Q: A binder for this target, an Enterobacterales cupin domain, faces a mixed surface: a short strand, Arg24-Ile25-Ser26, with loops around it that supply charge (Arg22, Asp23, Glu27) and greasy patches (Pro28, Leu49, Pro68). How can one small protein satisfy both? Here are the two chains, each numbered sequentially from its first residue.
Target: MLSSAPADSRRDIYTVVAQPGRDRISEPHMHGVSEHIIIMSGRALVGPLDNPVELQVGDYIHYPGDEPHIMRALEPNTMAVMVIDKQN
Starting nanobody: QVQLVESGGGLVQTGDSLRLSCAASGRTFTIKVMGWFRQAPGKERELVAAITWASGWAYYADFAKGRFTISRDNAKNMLYLRMSSLKPEDTAVYYCAASLLSYIDTSGEDYNYWGQGTQVTVSS

A: By testing substitutions one at a time. A candidate replaces the incumbent only if it is predicted to bind better. Every structure and verdict here is a model's computed opinion of the interface, not a laboratory measurement.

Q: Start with Trp57 in the binder's CDR2. Should W57K go into the affinity-maturation round?

A: No; it is predicted to undermine binding badly. Trp57 lies against the target's Ile25, Glu27, Pro28 and Pro68. Lys57 has no reliably predicted placement. Probably a charged, flexible chain cannot replace a broad aromatic on this largely greasy patch.

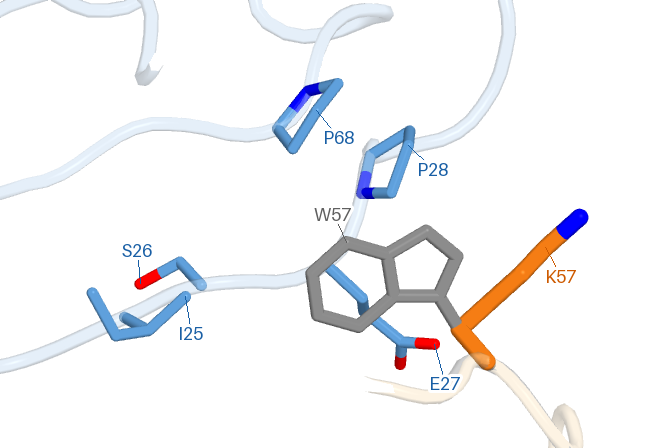
Close-up of W57K, old side chain gray and new one orange, laid onto the earlier design's pose, with the target's Ile25, Ser26, Glu27, Pro28 and Pro68 in blue. The close-ups each come from a single predicted structure, whose polar contacts are dashed; a bond that most other predictions lack is treated as absent in the text.

Q: Following S55D, also in CDR2, how does the binder compare with the incumbent?

A: It is predicted to bind worse. Ser55 hydrogen-bonds to the target's Glu27, and the model cannot settle where Asp55 goes. The likely problem is charge: an acid now faces an acid.

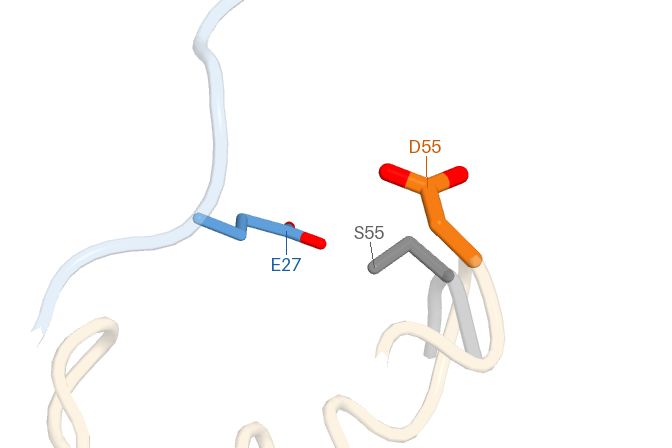
Close-up of S55D beside the target's Glu27.

Q: Moving to CDR3, is the Y103D candidate a stronger binder than the incumbent?

A: No, the prediction puts them about level, so the incumbent stays. Tyr103 packs against the target's Arg24. Asp103 keeps that contact and adds a hydrogen bond to Ser26, while binder residues Asp105 and Ser107 gain a salt bridge and a hydrogen bond to Arg22. An acid suits this basic neighborhood, but the contacts don't show why these gains bring no overall advantage.

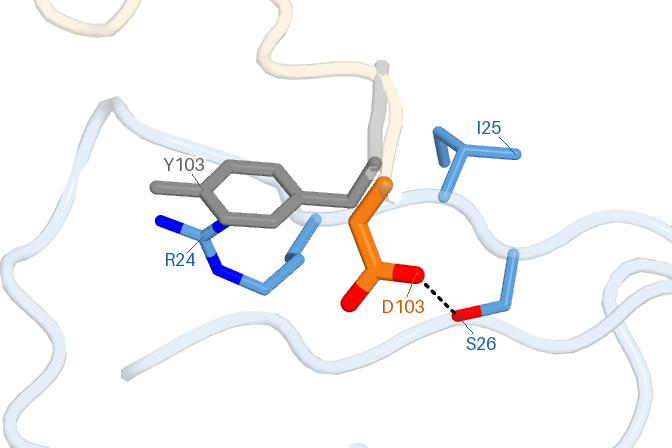
Close-up of Y103D near the target's Arg24, Ile25 and Ser26.

Q: Explain how T52L, back in CDR2, changes binding.

A: It is expected to erode binding severely. Thr52 both touches the target's Glu27 and hydrogen-bonds to it. Leu52 cannot make that bond with its side chain, and its position is left uncertain. Losing a polar partner for Glu27 may be part of the cost.

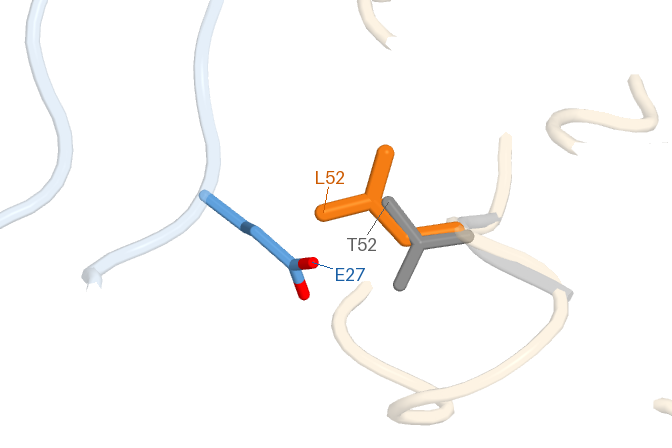
Close-up of T52L, laid onto the earlier design's pose, with the target's Glu27.

Q: What happens to affinity when W57V is introduced?

A: Predicted affinity falls steeply. Valine is greasy, as tryptophan is, but much smaller, and the model finds no dependable pose for it. Since Lys57 fared just as poorly, the patch formed by the target's Ile25, Glu27, Pro28 and Pro68 seems to need the breadth of Trp57, not merely something nonpolar.

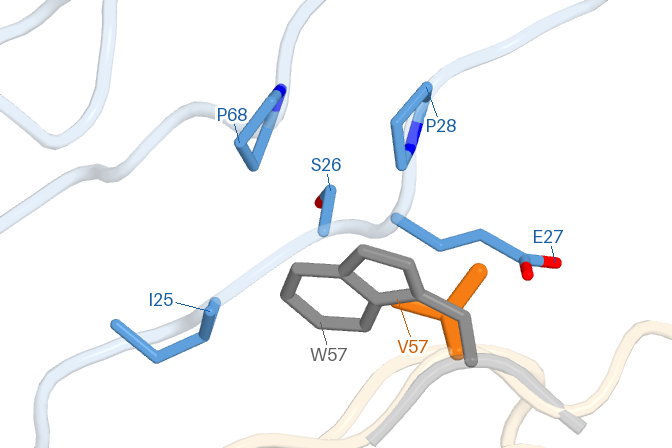
Close-up of W57V, laid onto the earlier design's pose, with the target's Ile25, Ser26, Glu27, Pro28 and Pro68.

Q: And what happens to binding if we go with Y59Q?

A: It gets weaker, according to the prediction. Tyr59, in CDR2, rests on the target's Ile25 and Leu49, two greasy side chains. Gln59 is polar and has no aromatic ring, which probably makes it a poor match; its placement is unclear.

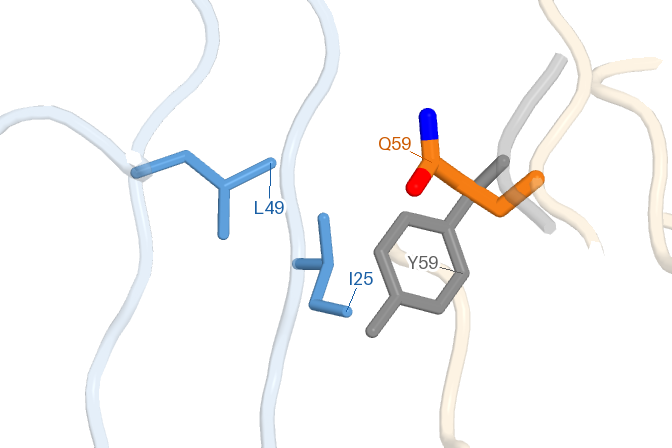
Close-up of Y59Q beside the target's Ile25 and Leu49.

Q: Should S107W, in CDR3, go into the affinity-maturation round?

A: No; it is predicted to weaken binding. Ser107 is a small residue sitting against the target's Arg22. Trp107 is far bulkier, and the model does not place it with any certainty. Crowding is a plausible reason.

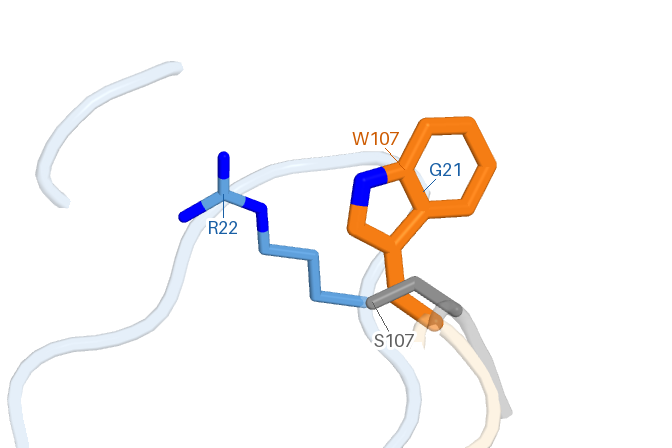
Close-up of S107W near the target's Gly21 and Arg22.

Q: Following T106L, how does the binder compare with the incumbent?

A: It is predicted to bind worse. Thr106 is tied to the target's Asp23 twice, once backbone to backbone and once from its side chain to Asp23's backbone. Leucine's side chain cannot hydrogen-bond, which likely explains some of the loss, and its pose is unresolved.

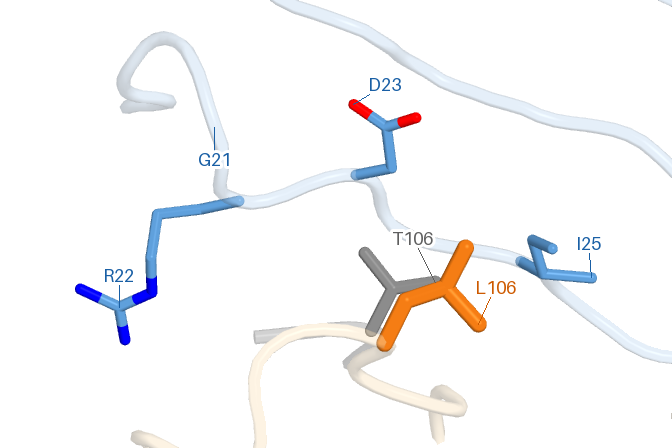
Close-up of T106L among the target's Gly21, Arg22, Asp23 and Ile25.

Q: Is the D105T candidate a stronger binder than the incumbent?

A: Yes, stronger by prediction, so it becomes the incumbent. Asp105, in CDR3, makes only glancing contact with the target's Arg22 and Asp23. Thr105's side chain hydrogen-bonds to the backbone of Asp23, and the neighboring Thr106 gains a bond to the backbone of Gly21. Glu109's packing on Arg22 disappears. The new hydrogen bonds probably outweigh that loss.

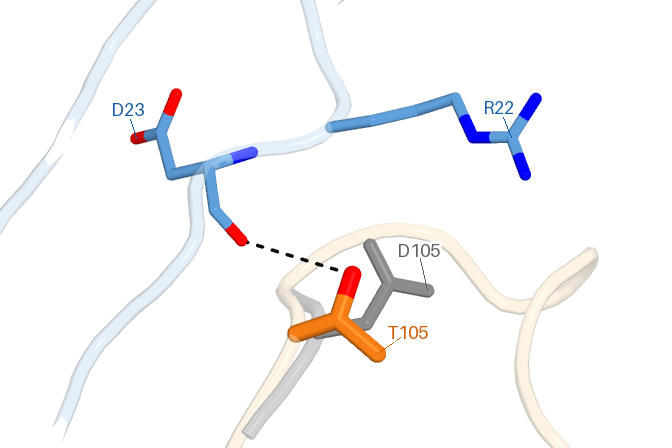
Close-up of D105T beside the target's Arg22 and Asp23.

Q: With Thr105 in place, how does T52P change binding?

A: It is expected to erode it. Pro52 still touches the target's Glu27 but loses the hydrogen bond that Thr52 makes, and Trp57 no longer packs on Ile25. Proline has no polar side-chain group to offer Glu27, a likely contributor.

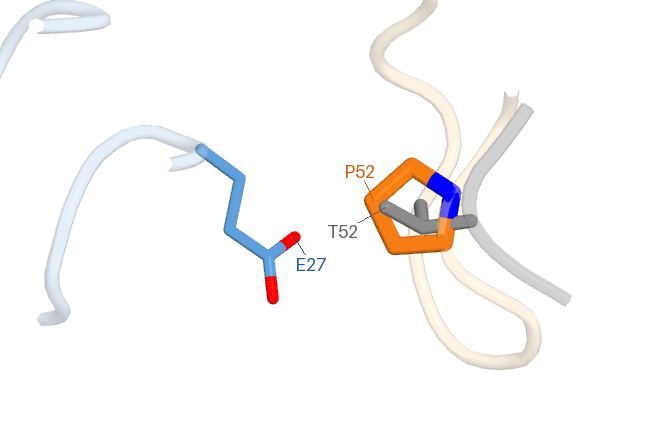
Close-up of T52P with the target's Glu27.

Q: What happens to affinity when D110E, in CDR3, is introduced?

A: Predicted affinity falls. Asp110 forms a salt bridge with the target's Arg22; Glu110 has the same charge yet only grazes that arginine. The difference is one extra carbon in the side chain, so length appears to matter as well as charge.

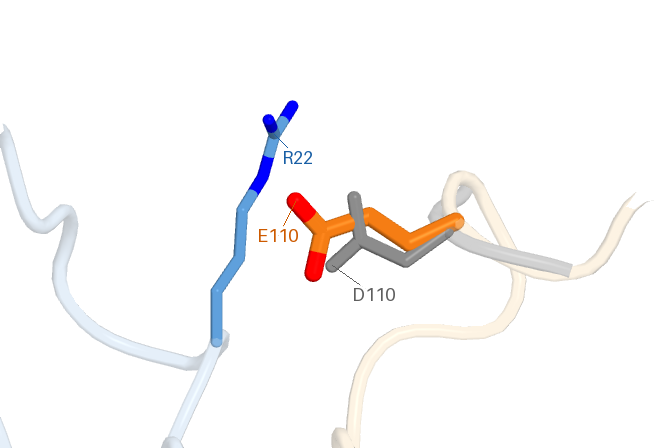
Close-up of D110E with the target's Arg22.

Q: Back at position 52, what happens to binding if we go with T52M?

A: It improves, the prediction says, and this candidate is the new incumbent, carrying Met52 and Thr105. Met52 gives up Thr52's hydrogen bond to the target's Glu27 but still packs on it, while Trp57 gains contact with Leu49. A long, greasy side chain may make up in packing what it loses in polarity. The contacts don't explain why leucine, also greasy, did so badly here, though it was tried before Thr105 was present.

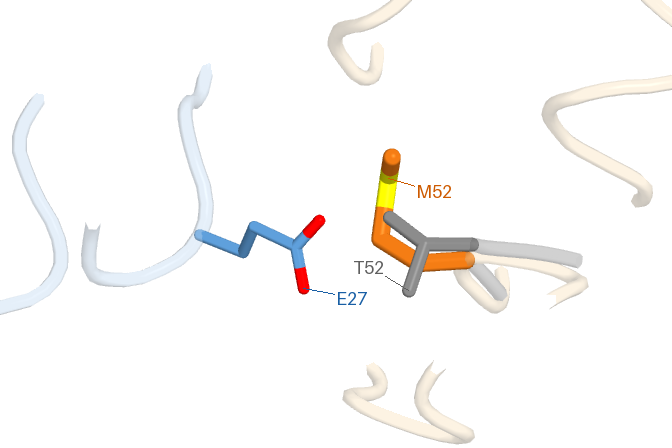
Close-up of T52M with the target's Glu27.

Q: Should D110L go into the affinity-maturation round?

A: No; it is predicted to undermine binding. Asp110's salt bridge to the target's Arg22 is gone, and Leu110 finds no steady contact of its own. Trp57 also loses its contact with Leu49. A nonpolar chain cannot answer the charge on Arg22, a probable cause.

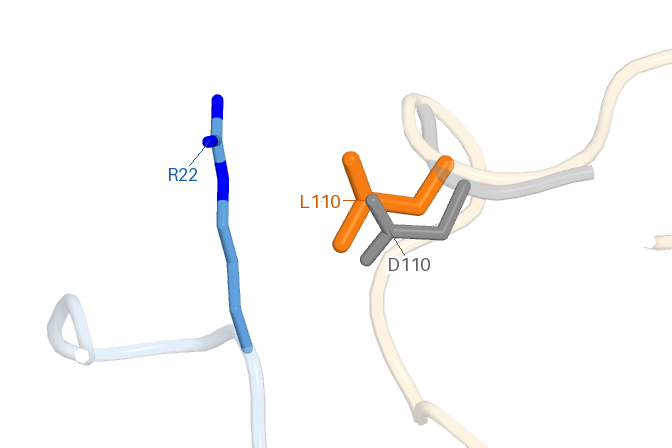
Close-up of D110L with the target's Arg22.

Q: Following D110Q, which keeps the position polar, how does the binder compare with the incumbent?

A: It is predicted to bind worse. Gln110 is uncharged, so the salt bridge goes and only a marginal contact with the target's Arg22 remains. Thr106 also loses its hydrogen bond to the backbone of Gly21. Polarity without negative charge seems not to be enough.

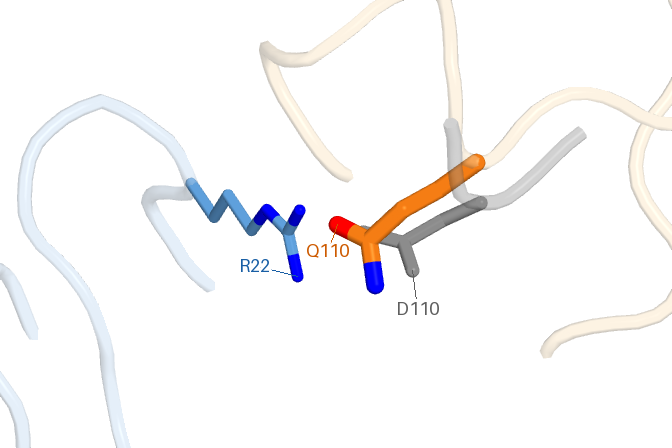
Close-up of D110Q with the target's Arg22.

Q: Is the S107G candidate a stronger binder than the incumbent?

A: Yes, predicted stronger, and it takes over as incumbent with Met52, Thr105 and Gly107. Ser107 packs on the target's Arg22; Gly107 only skims Gly21 and Arg22. The gains are elsewhere: Ile104 packs on Ile25, and Glu109 on Arg22. With no side chain, glycine may leave its neighbors room to settle.

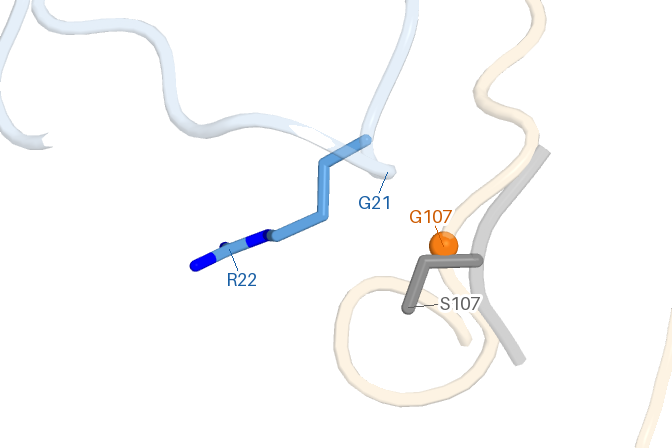
Close-up of S107G beside the target's Gly21 and Arg22.

Q: Explain how I104K, in CDR3, changes binding.

A: It is predicted to erode binding drastically. Ile104 packs on the target's Ile25 and pairs with it backbone to backbone. Lys104 cannot be placed with confidence. Putting a charge where a greasy side chain meets another is the likely fault.

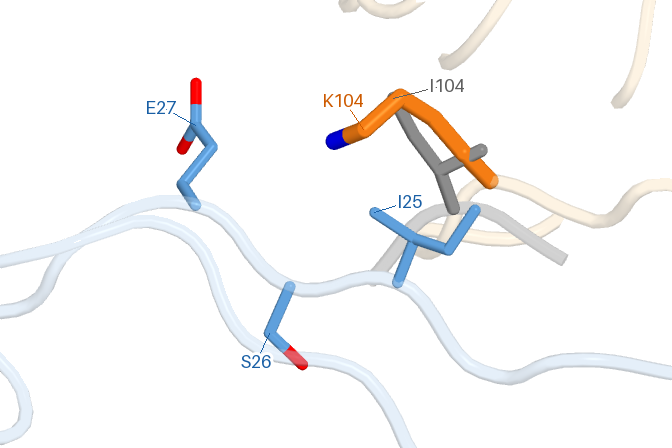
Close-up of I104K near the target's Ile25, Ser26 and Glu27.

Q: What happens to affinity when T106V is introduced?

A: Predicted affinity falls. Val106 keeps the backbone pairing with the target's Asp23 and packs on Arg22 and Asp23. What goes is the pair of hydrogen bonds from Thr106's side chain to the backbones of Gly21 and Asp23. Valine is close to threonine in size but lacks its hydroxyl, so that group probably matters.

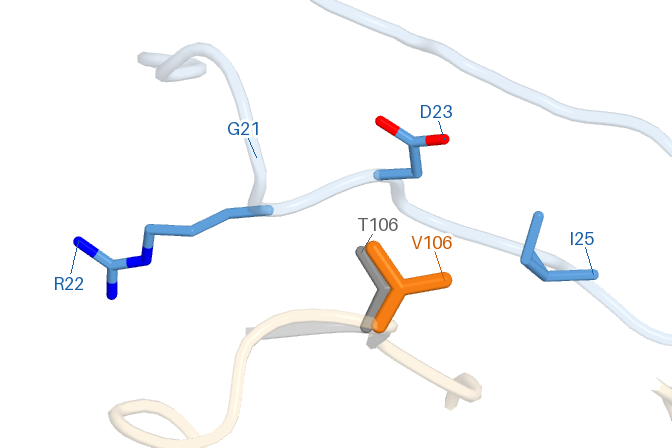
Close-up of T106V among the target's Gly21, Arg22, Asp23 and Ile25.

Q: So which design finishes best?

A: The incumbent with T52M/D105T/S107G, predicted to bind far better than the starting nanobody.
Final nanobody: QVQLVESGGGLVQTGDSLRLSCAASGRTFTIKVMGWFRQAPGKERELVAAIMWASGWAYYADFAKGRFTISRDNAKNMLYLRMSSLKPEDTAVYYCAASLLSYITTGGEDYNYWGQGTQVTVSS

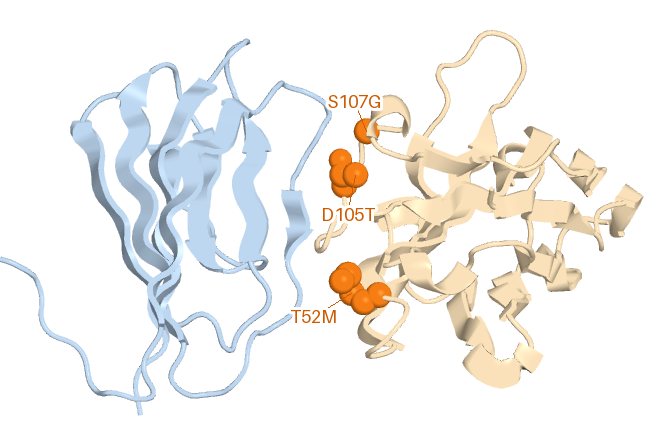
The whole final complex, target pale blue and binder pale orange, with the side chains that differ from the start as orange spheres.

Q: What, then, does this target want from a binder?

A: The predictions favor a greasy, aromatic CDR2 face: Trp57 over Ile25, Pro28 and Pro68, and Tyr59 over Ile25 and Leu49. Lysine and valine both fail at 57, as does glutamine at 59. Near Glu27, keep Ser55 and avoid adding an acid. Position 52 favors methionine over threonine, but leucine and proline do poorly, so "greasy" is not a safe rule there.

In CDR3, keep Ile104 against Ile25 and avoid a charge there. Threonine is favored at 105 and 106, where side-chain hydroxyls reach the target's backbone; leucine and valine both lose out at 106. Position 107 favors glycine and disfavors tryptophan. Asp110 suits Arg22, while glutamate, glutamine and leucine all fall short. Position 103 looks tolerant, since tyrosine and aspartate come out about even, though that comparison predates the three accepted substitutions. Whether any of these designs truly binds remains unknown.